A phenylalanine near the C-terminus of ribosomal protein P2 from Campylobacterota supplies the only aromatic ring in the site considered here. The rest of the site is largely helical, with aliphatic side chains interspersed among polar and charged ones. The binder is a three-helix miniprotein of 74 residues. All structures are computed, and the changes in binding estimated from them have not been tested in the laboratory.

Target sequence: MDLNQLLQLGASMIKNNSDEATSGLDTDAISGALSKVFGGEGGDLDLGALVQQFAKGGLGDLVQSWLGEGQNAPVDPEQLESALGSEKVEAFAQELGISVESARKALADAVPEVVDKATPAGSDMLSNLLDQVGGIEGALGMLGKMFGRG

Starting binder sequence: SRLMRRERAHFIAKNVLPMIVFATEAEEGGTEEAKERARRKFRETVEANVRKHPQFAAIGEYLLRSFDEIISGL

The predicted pose of the binder on its target:
Amino acid sequence: MDLNQLLQLGASMIKNNSDEATSGLDTDAISGALSKVFGGEGGDLDLGALVQQFAKGGLGDLVQSWLGEGQNAPVDPEQLESALGSEKVEAFAQELGISVESARKALADAVPEVVDKATPAGSDMLSNLLDQVGGIEGALGMLGKMFGRG
Amino acid sequence: SRLMRRERAHFIAKNVLPMIVFATEAEEGGTEEAKERARRKFRETVEANVRKHPQFAAIGEYLLRSFDEIISGL
Repeated sequence: MDLNQLLQLGASMIKNNSDEATSGLDTDAISGALSKVFGGEGGDLDLGALVQQFAKGGLGDLVQSWLGEGQNAPVDPEQLESALGSEKVEAFAQELGISVESARKALADAVPEVVDKATPAGSDMLSNLLDQVGGIEGALGMLGKMFGRG
Repeated sequence: SRLMRRERAHFIAKNVLPMIVFATEAEEGGTEEAKERARRKFRETVEANVRKHPQFAAIGEYLLRSFDEIISGL
């Protein structure tokens, strides 16, 4: 599954999430807005920053369920906004012309599934991302910068 | 082989995300207990992944050592 397919999956979940505000939206429009939430101008997915934000918000166990095998733990829309940041939720709402409440609900439905589906063993998503950062040394260098003094 | 390199890259990347989560939890906790809990959680995660892919055991040990260095520097 590539990034575009992943974003289309998330968009389909949002379109079908029982909120009438999102059911009438174009799937490509939802997919485009969703890509910006994941940091994805130019098609990049910044999972590292996302998982760090959730862990800082006290939601480490929640995001671990999405990264692991087994059931995705659901996230409350207000917990989602707290971790993701109101700016991203508001930008998503504004781009789609929906309320902030509908944006929170939509993202709470989509984000856990998108994170979960980015990590399966059969996906090229993570291996391609590792190559882009310079392999294991690049990834460990990034971690050193995120948490280090040097 | 090209397939082996892809599988290795996936294994590495899959374990890097838990590294971020657990290091963040240790940093936010700020205690030696929080740091030790993060080390234990990451070791358990790596060991589970190595059981599924034993060919990457050496990479798993490298990731564990690298994580210990990160935690020790907090």

Each variant is made from, and compared with, the best design so far, called the template. Mutations are always in the binder, and the residues they contact belong to the target.

The first variant is P18→E + Y62→R. In helix 1, P18 grazes target Q64, while in helix 3, Y62 lies against I136 and L140 and hydrogen-bonds to E137. In silico, the pair should raise affinity greatly, and it becomes the template. E18 now hydrogen-bonds to Q64, and R62 keeps I136 and forms a salt bridge with E137, although both it and binder M19 lose L140. The new polar contacts may help, as may removing a proline from a helix, but the two mutations' contributions cannot be separated.

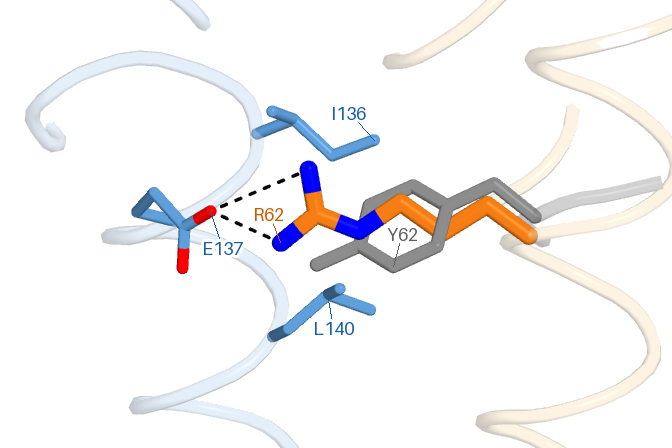
Y62→R beside target I136, E137 and L140, with the old side chain gray, the new one orange and target residues blue. The close-ups each come from a single predicted structure, whose polar contacts are dashed; the text follows the consensus of the predictions, so the two can differ.

V16→K + L74→T replaces a valine resting on target A139 and L143 and a terminal leucine resting on the phenylalanine, F147. The predicted bottom line is much poorer binding. The variant cannot be placed reliably on the target, so its contacts are unknown. Plausibly, polar side chains are poor partners for these nonpolar surfaces.

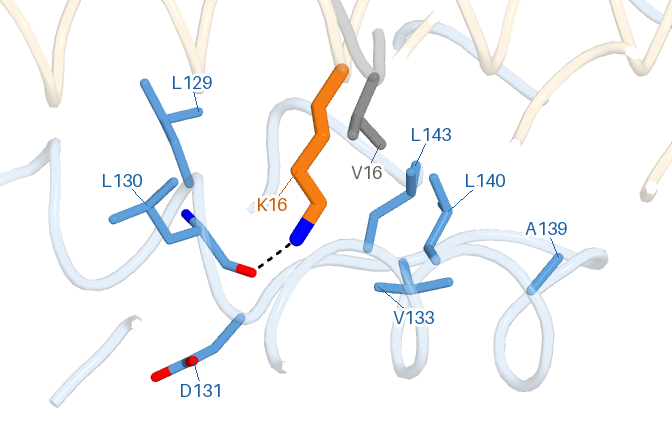
V16→K, with target residues including A139, L140 and L143.

In E28→V + R62→H, the glutamate being replaced touches target K56, and the arginine touches I136 and pairs with E137. The model suggests that affinity stays about where it was, and the template is kept. V28 still meets K56, while H62 contacts I136 and L140 and hydrogen-bonds to E137. A salt bridge at position 62 therefore appears replaceable.

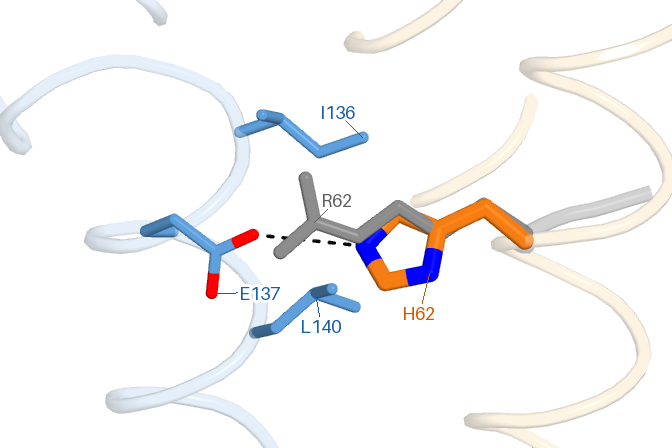
R62→H beside target I136, E137 and L140.

A23→G + L74→Y alters two residues that lean on target F147. These mutations are predicted to compromise affinity severely. Y74 still meets the ring, but G23 hardly reaches it, and binder T24 loses target Q52. Glycine may cost both packing and helix stability, though the tyrosine could share the blame.

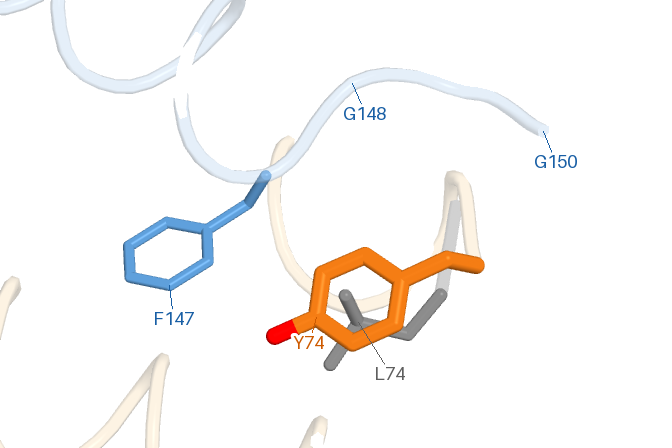
L74→Y near target F147, G148 and G150.

A13→V + V21→W enlarges an alanine that contacts target L126 and a valine that contacts V51 and G60. It seems from the model that this variant binds far less strongly than the template. V13 adds L130, while W21 leaves V51 and spreads over A55, G60, D61 and Q64. Contacts shift along the helix, and binder H10 loses its hydrogen bond to the backbone of target P120, suggesting that the added bulk changes how the helix sits.

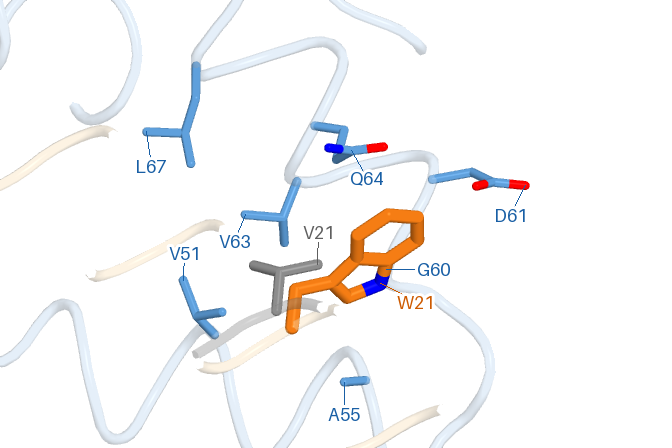
V21→W among target residues including V51, A55, G60, D61 and Q64.

Next comes F22→I + L63→D. F22 lies against target Q64, and L63 only brushes I136 and L140. The pair likely makes a looser binder, by prediction. I22 scarcely reaches Q64 and D63 grazes I136. Binder K41 gains a hydrogen bond to Q64, but R62 loses its salt bridge and S66 its contact with target L140. A carboxylate beside this nonpolar patch may unsettle helix 3.

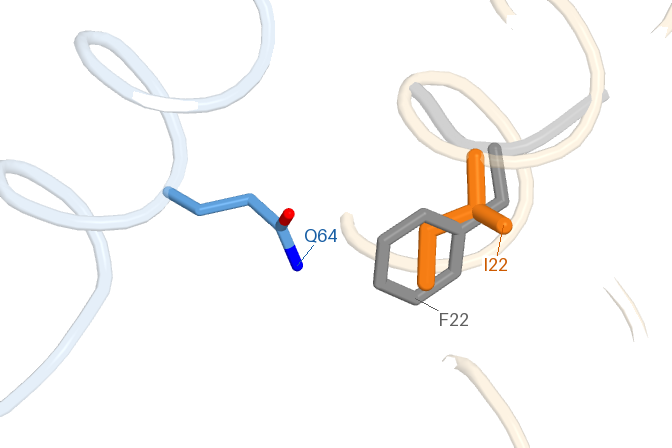
F22→I beside target Q64.

E18→A + I70→A shortens the glutamate bonded to target Q64 and an isoleucine packed against L143 and F147. In silico, this should lower affinity sharply. A18 only skims Q64, and A70 only skims L143 and R149. Binder R6 also loses its salt bridge to target D124, and binder I20 its contact with G48. Alanine is probably too short at one or both positions.

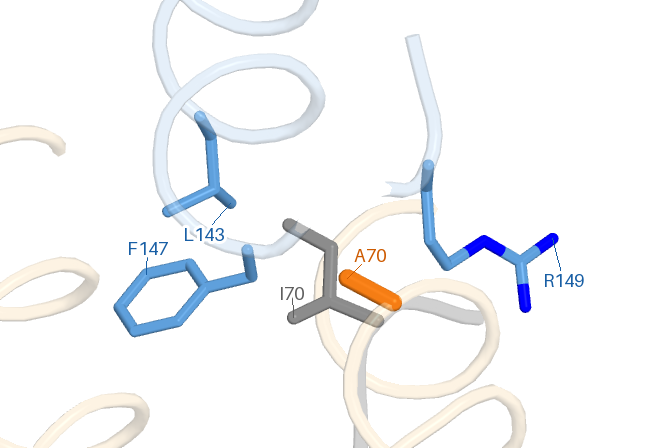
I70→A near target L143, F147 and R149.

In R2→P + V21→I, the arginine has no lasting target contact, and the valine sits against V51 and G60. The model suggests that the pair leaves affinity higher than before, and it becomes the template. P2 makes no steady contact either, whereas I21 touches V63 and Q64 as well as V51 and G60, and binder E18 gains packing against Q64. Isoleucine may fill this space without abandoning V51 as tryptophan does, although a contribution from P2 cannot be excluded.

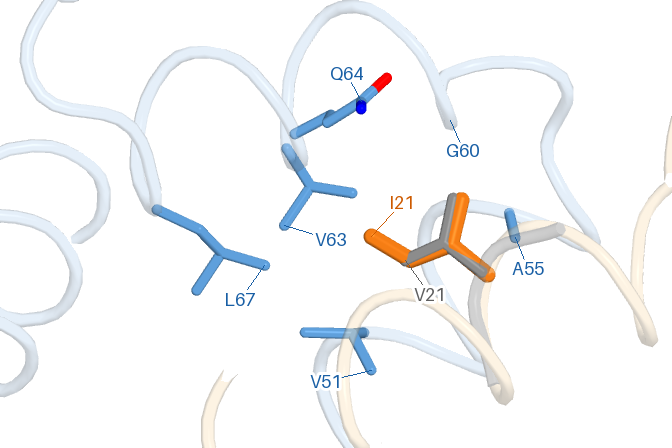
V21→I among target residues including V51, G60, V63 and Q64.

E27→Q + E28→V removes two negative charges, one just reaching target F147 and the other lying against K56. The mutations are expected to leave affinity much as it is and are not carried forward. Q27 settles against F147 while V28 only brushes K56, so a small gain may offset a small loss.

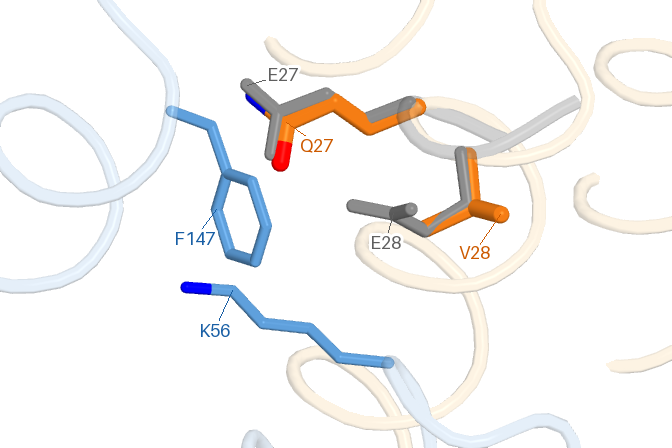
E27→Q + E28→V with target K56 and F147.

G29→A + H53→Q changes a helix 1 residue and a loop residue, neither in steady contact with the target. The modelled variant seems to bind about as strongly as the template, which stays. The new side chains also lack steady contacts. Binder R6 and K14 gain hydrogen bonds to the target backbone at G122 and L67, with no evident benefit.

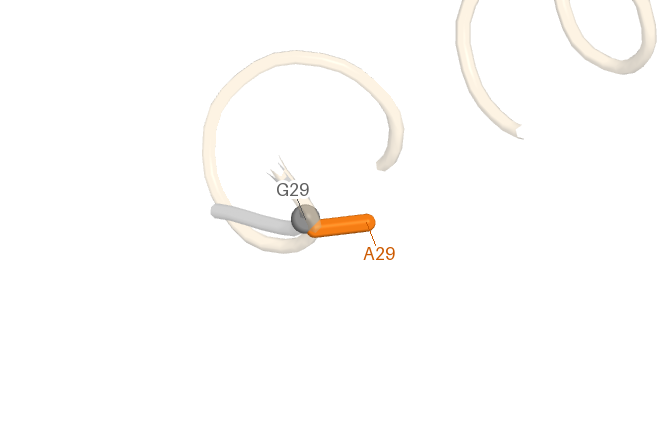
G29→A, with no target residue close enough to be drawn.

E18→Y + A23→L replaces the glutamate that touches and hydrogen-bonds to target Q64 and the alanine on F147. The predicted binder is neither tighter nor looser, so the template stands. Y18 lies against Q64 and L67 without the hydrogen bond, L23 keeps F147, and binder I21 loses Q64. Packing can perhaps substitute for the polar bond at position 18, and position 23 appears to have room for more than a methyl group.

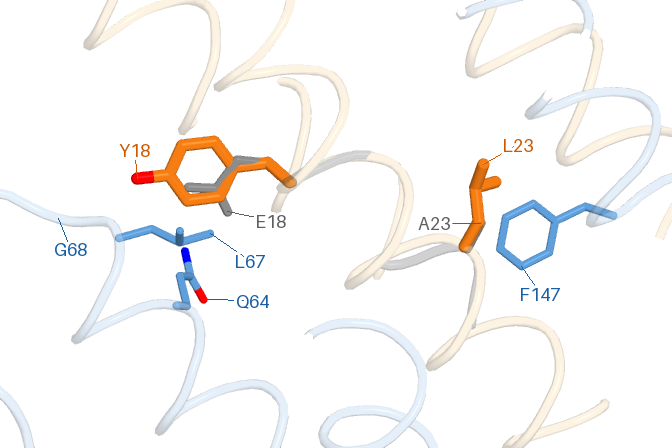
E18→Y + A23→L with target Q64, L67, G68 and F147.

E28→V + H53→Q combines changes to the glutamate on target K56 and the loop histidine, which has no steady partner. In silico, this should not appreciably alter affinity, and neither mutation is kept. V28 maintains the K56 contact and Q53 adds none, implying that the charge at position 28 matters little.

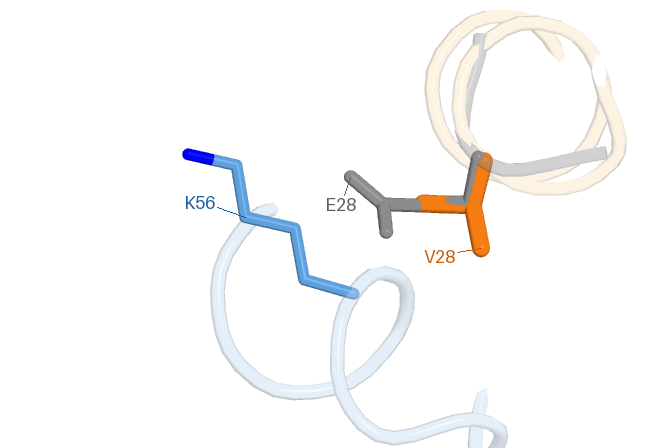
E28→V beside target K56.

In H10→Y + E25→H, the original histidine hydrogen-bonds to the backbone of target T119 and P120 and nestles against P120, A121 and L126. The glutamate sits near the like charge of D61. The model suggests that affinity ends up lower than before. Y10 keeps the packing but neither hydrogen bond, H25 grazes G60 and D61, and binder K41 loses its salt bridge to D61. These losses may outweigh any relief of repulsion.

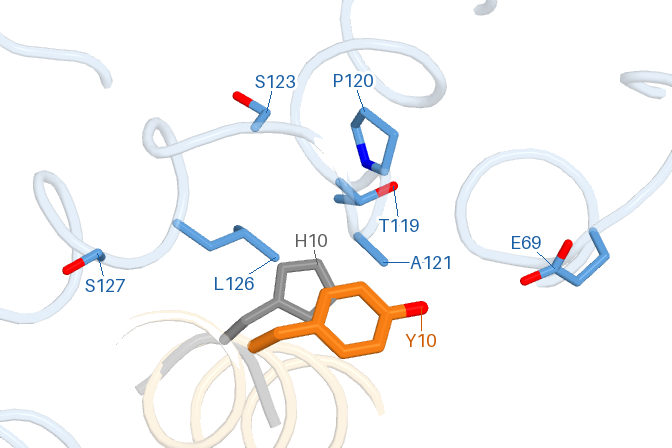
H10→Y with target residues including T119, P120, A121 and L126.

E28→V + E36→Q neutralizes the glutamate on target K56 and another in helix 2 that makes no steady contact. The mutations are predicted to spare affinity without improving it, so the template is unchanged. V28 again touches K56 and Q36 finds no partner, suggesting that both charges are peripheral.

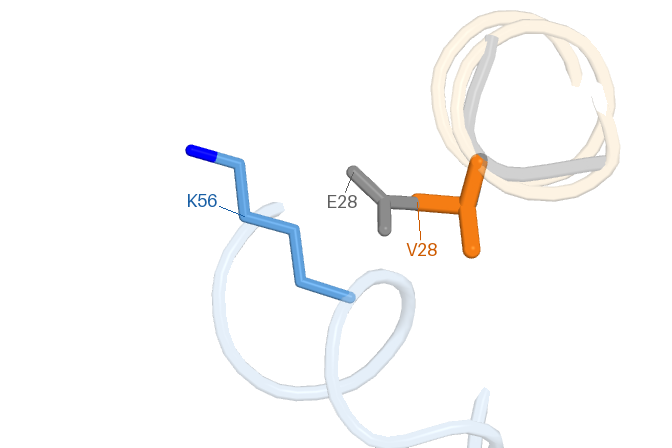
E28→V and the neighboring target residue K56.

V16→R + E28→F puts larger side chains in place of the valine on target A139 and L143 and the glutamate on K56. By computation, this variant seems to bind less strongly than the template. R16 retains L143 and hydrogen-bonds to the backbone of A139, while F28 hardly meets K56. Binder R5 gains a salt bridge to target D131, but binder H10 loses its bond to P120 and its packing against A121 and L126. Taken with the lysine variant, this suggests that long, charged side chains fit position 16 poorly, although neither is tested alone.

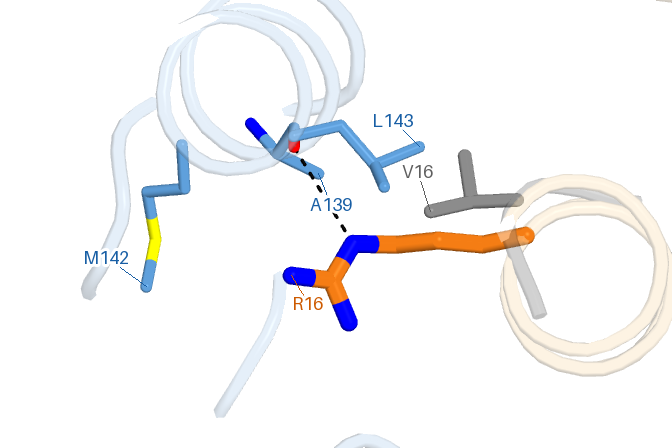
V16→R beside target A139, M142 and L143.

E27→D + E28→N shortens the glutamate that grazes target F147 and the one that rests on K56. The computed result is likely neither a tighter nor a looser binder, and the template is retained. D27 has no steady contact, and N28 hydrogen-bonds to the backbone of A55 and K56. At the edge of an interface, such bonds may merely replace bonds to water.

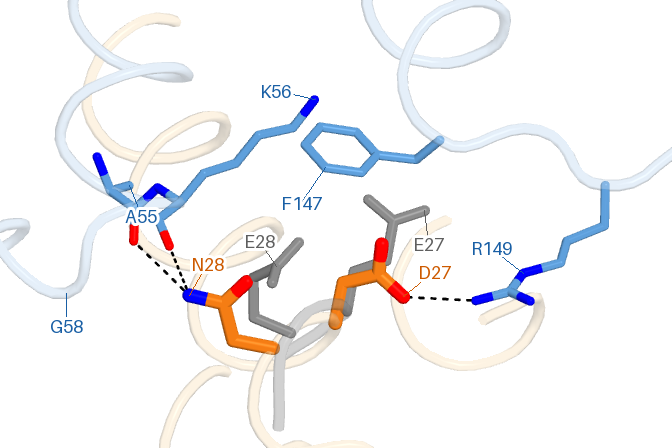
E27→D + E28→N with target residues including A55, K56 and F147.

E18→K + I20→F changes the glutamate bonded to target Q64 and an isoleucine nested among G48, V51, Q52, L143 and M146. In silico, the pair should lower affinity greatly. K18 scarcely reaches Q64, and F20 keeps G48, L143 and M146 but loses V51 and Q52. A flat ring may fit between these target helices less well than a branched chain, and the weakened Q64 contact may add to the cost.

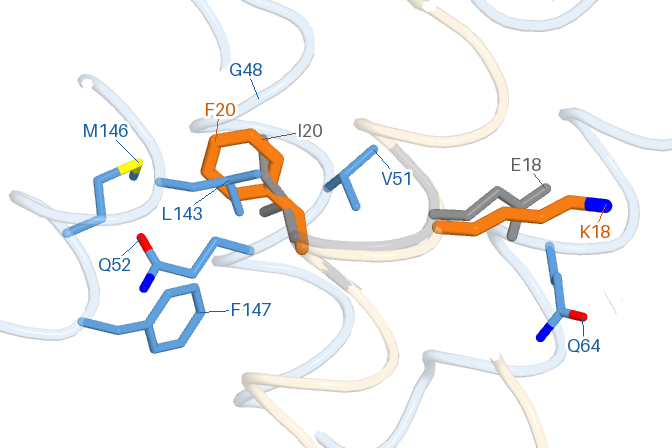
E18→K + I20→F with target residues including V51, Q52, Q64, L143 and M146.

The best design overall carries R2→P + P18→E + V21→I + Y62→R. Its interface is modelled with confidence, and it is predicted to bind far better than the starting design.

Final binder sequence: SPLMRRERAHFIAKNVLEMIIFATEAEEGGTEEAKERARRKFRETVEANVRKHPQFAAIGERLLRSFDEIISGL

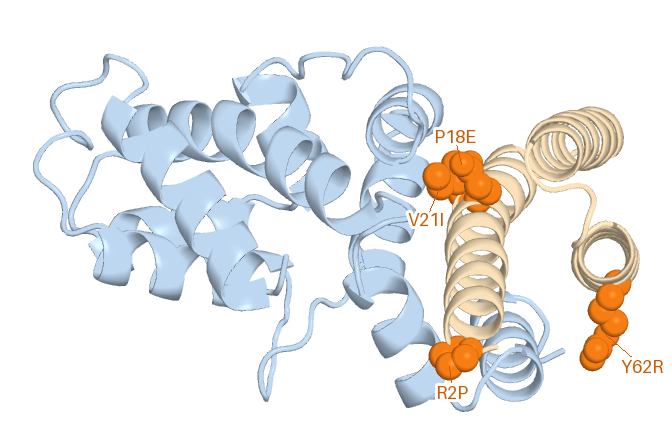
The final complex, with the target pale blue, the binder pale orange and the side chains that differ from the start as orange spheres.

The predictions favor a binder whose first helix presents a ridge of medium-sized aliphatic side chains. V16 meets target A139 and L143, L17 meets L47 and L67, I20 spans the gap from V51 to M146, and I21 reaches from V51 to Q64. Target F147 is surrounded by binder A23, T24, I70 and L74, an arrangement that appears to need side chains able to reach the ring and offer it a nonpolar surface.

Around this core, the favored design uses histidine at position 10 to bond to the target backbone, glutamate at 18 to engage Q64, and arginine at 62 to pair with E137. Tyrosine at 18 and histidine at 62 appear to be workable alternatives, and binder positions 27, 29, 36 and 53 tolerate the changes tried, as does 28 with valine or asparagine.

Because the mutations come in pairs, what to avoid is inferred. The predictions argue against positive charge at binder position 16, aromatic bulk at 20 or 21, an acid at 63, the loss of the hydrogen bonds from 10, and the trimming of side chains that enclose target F147.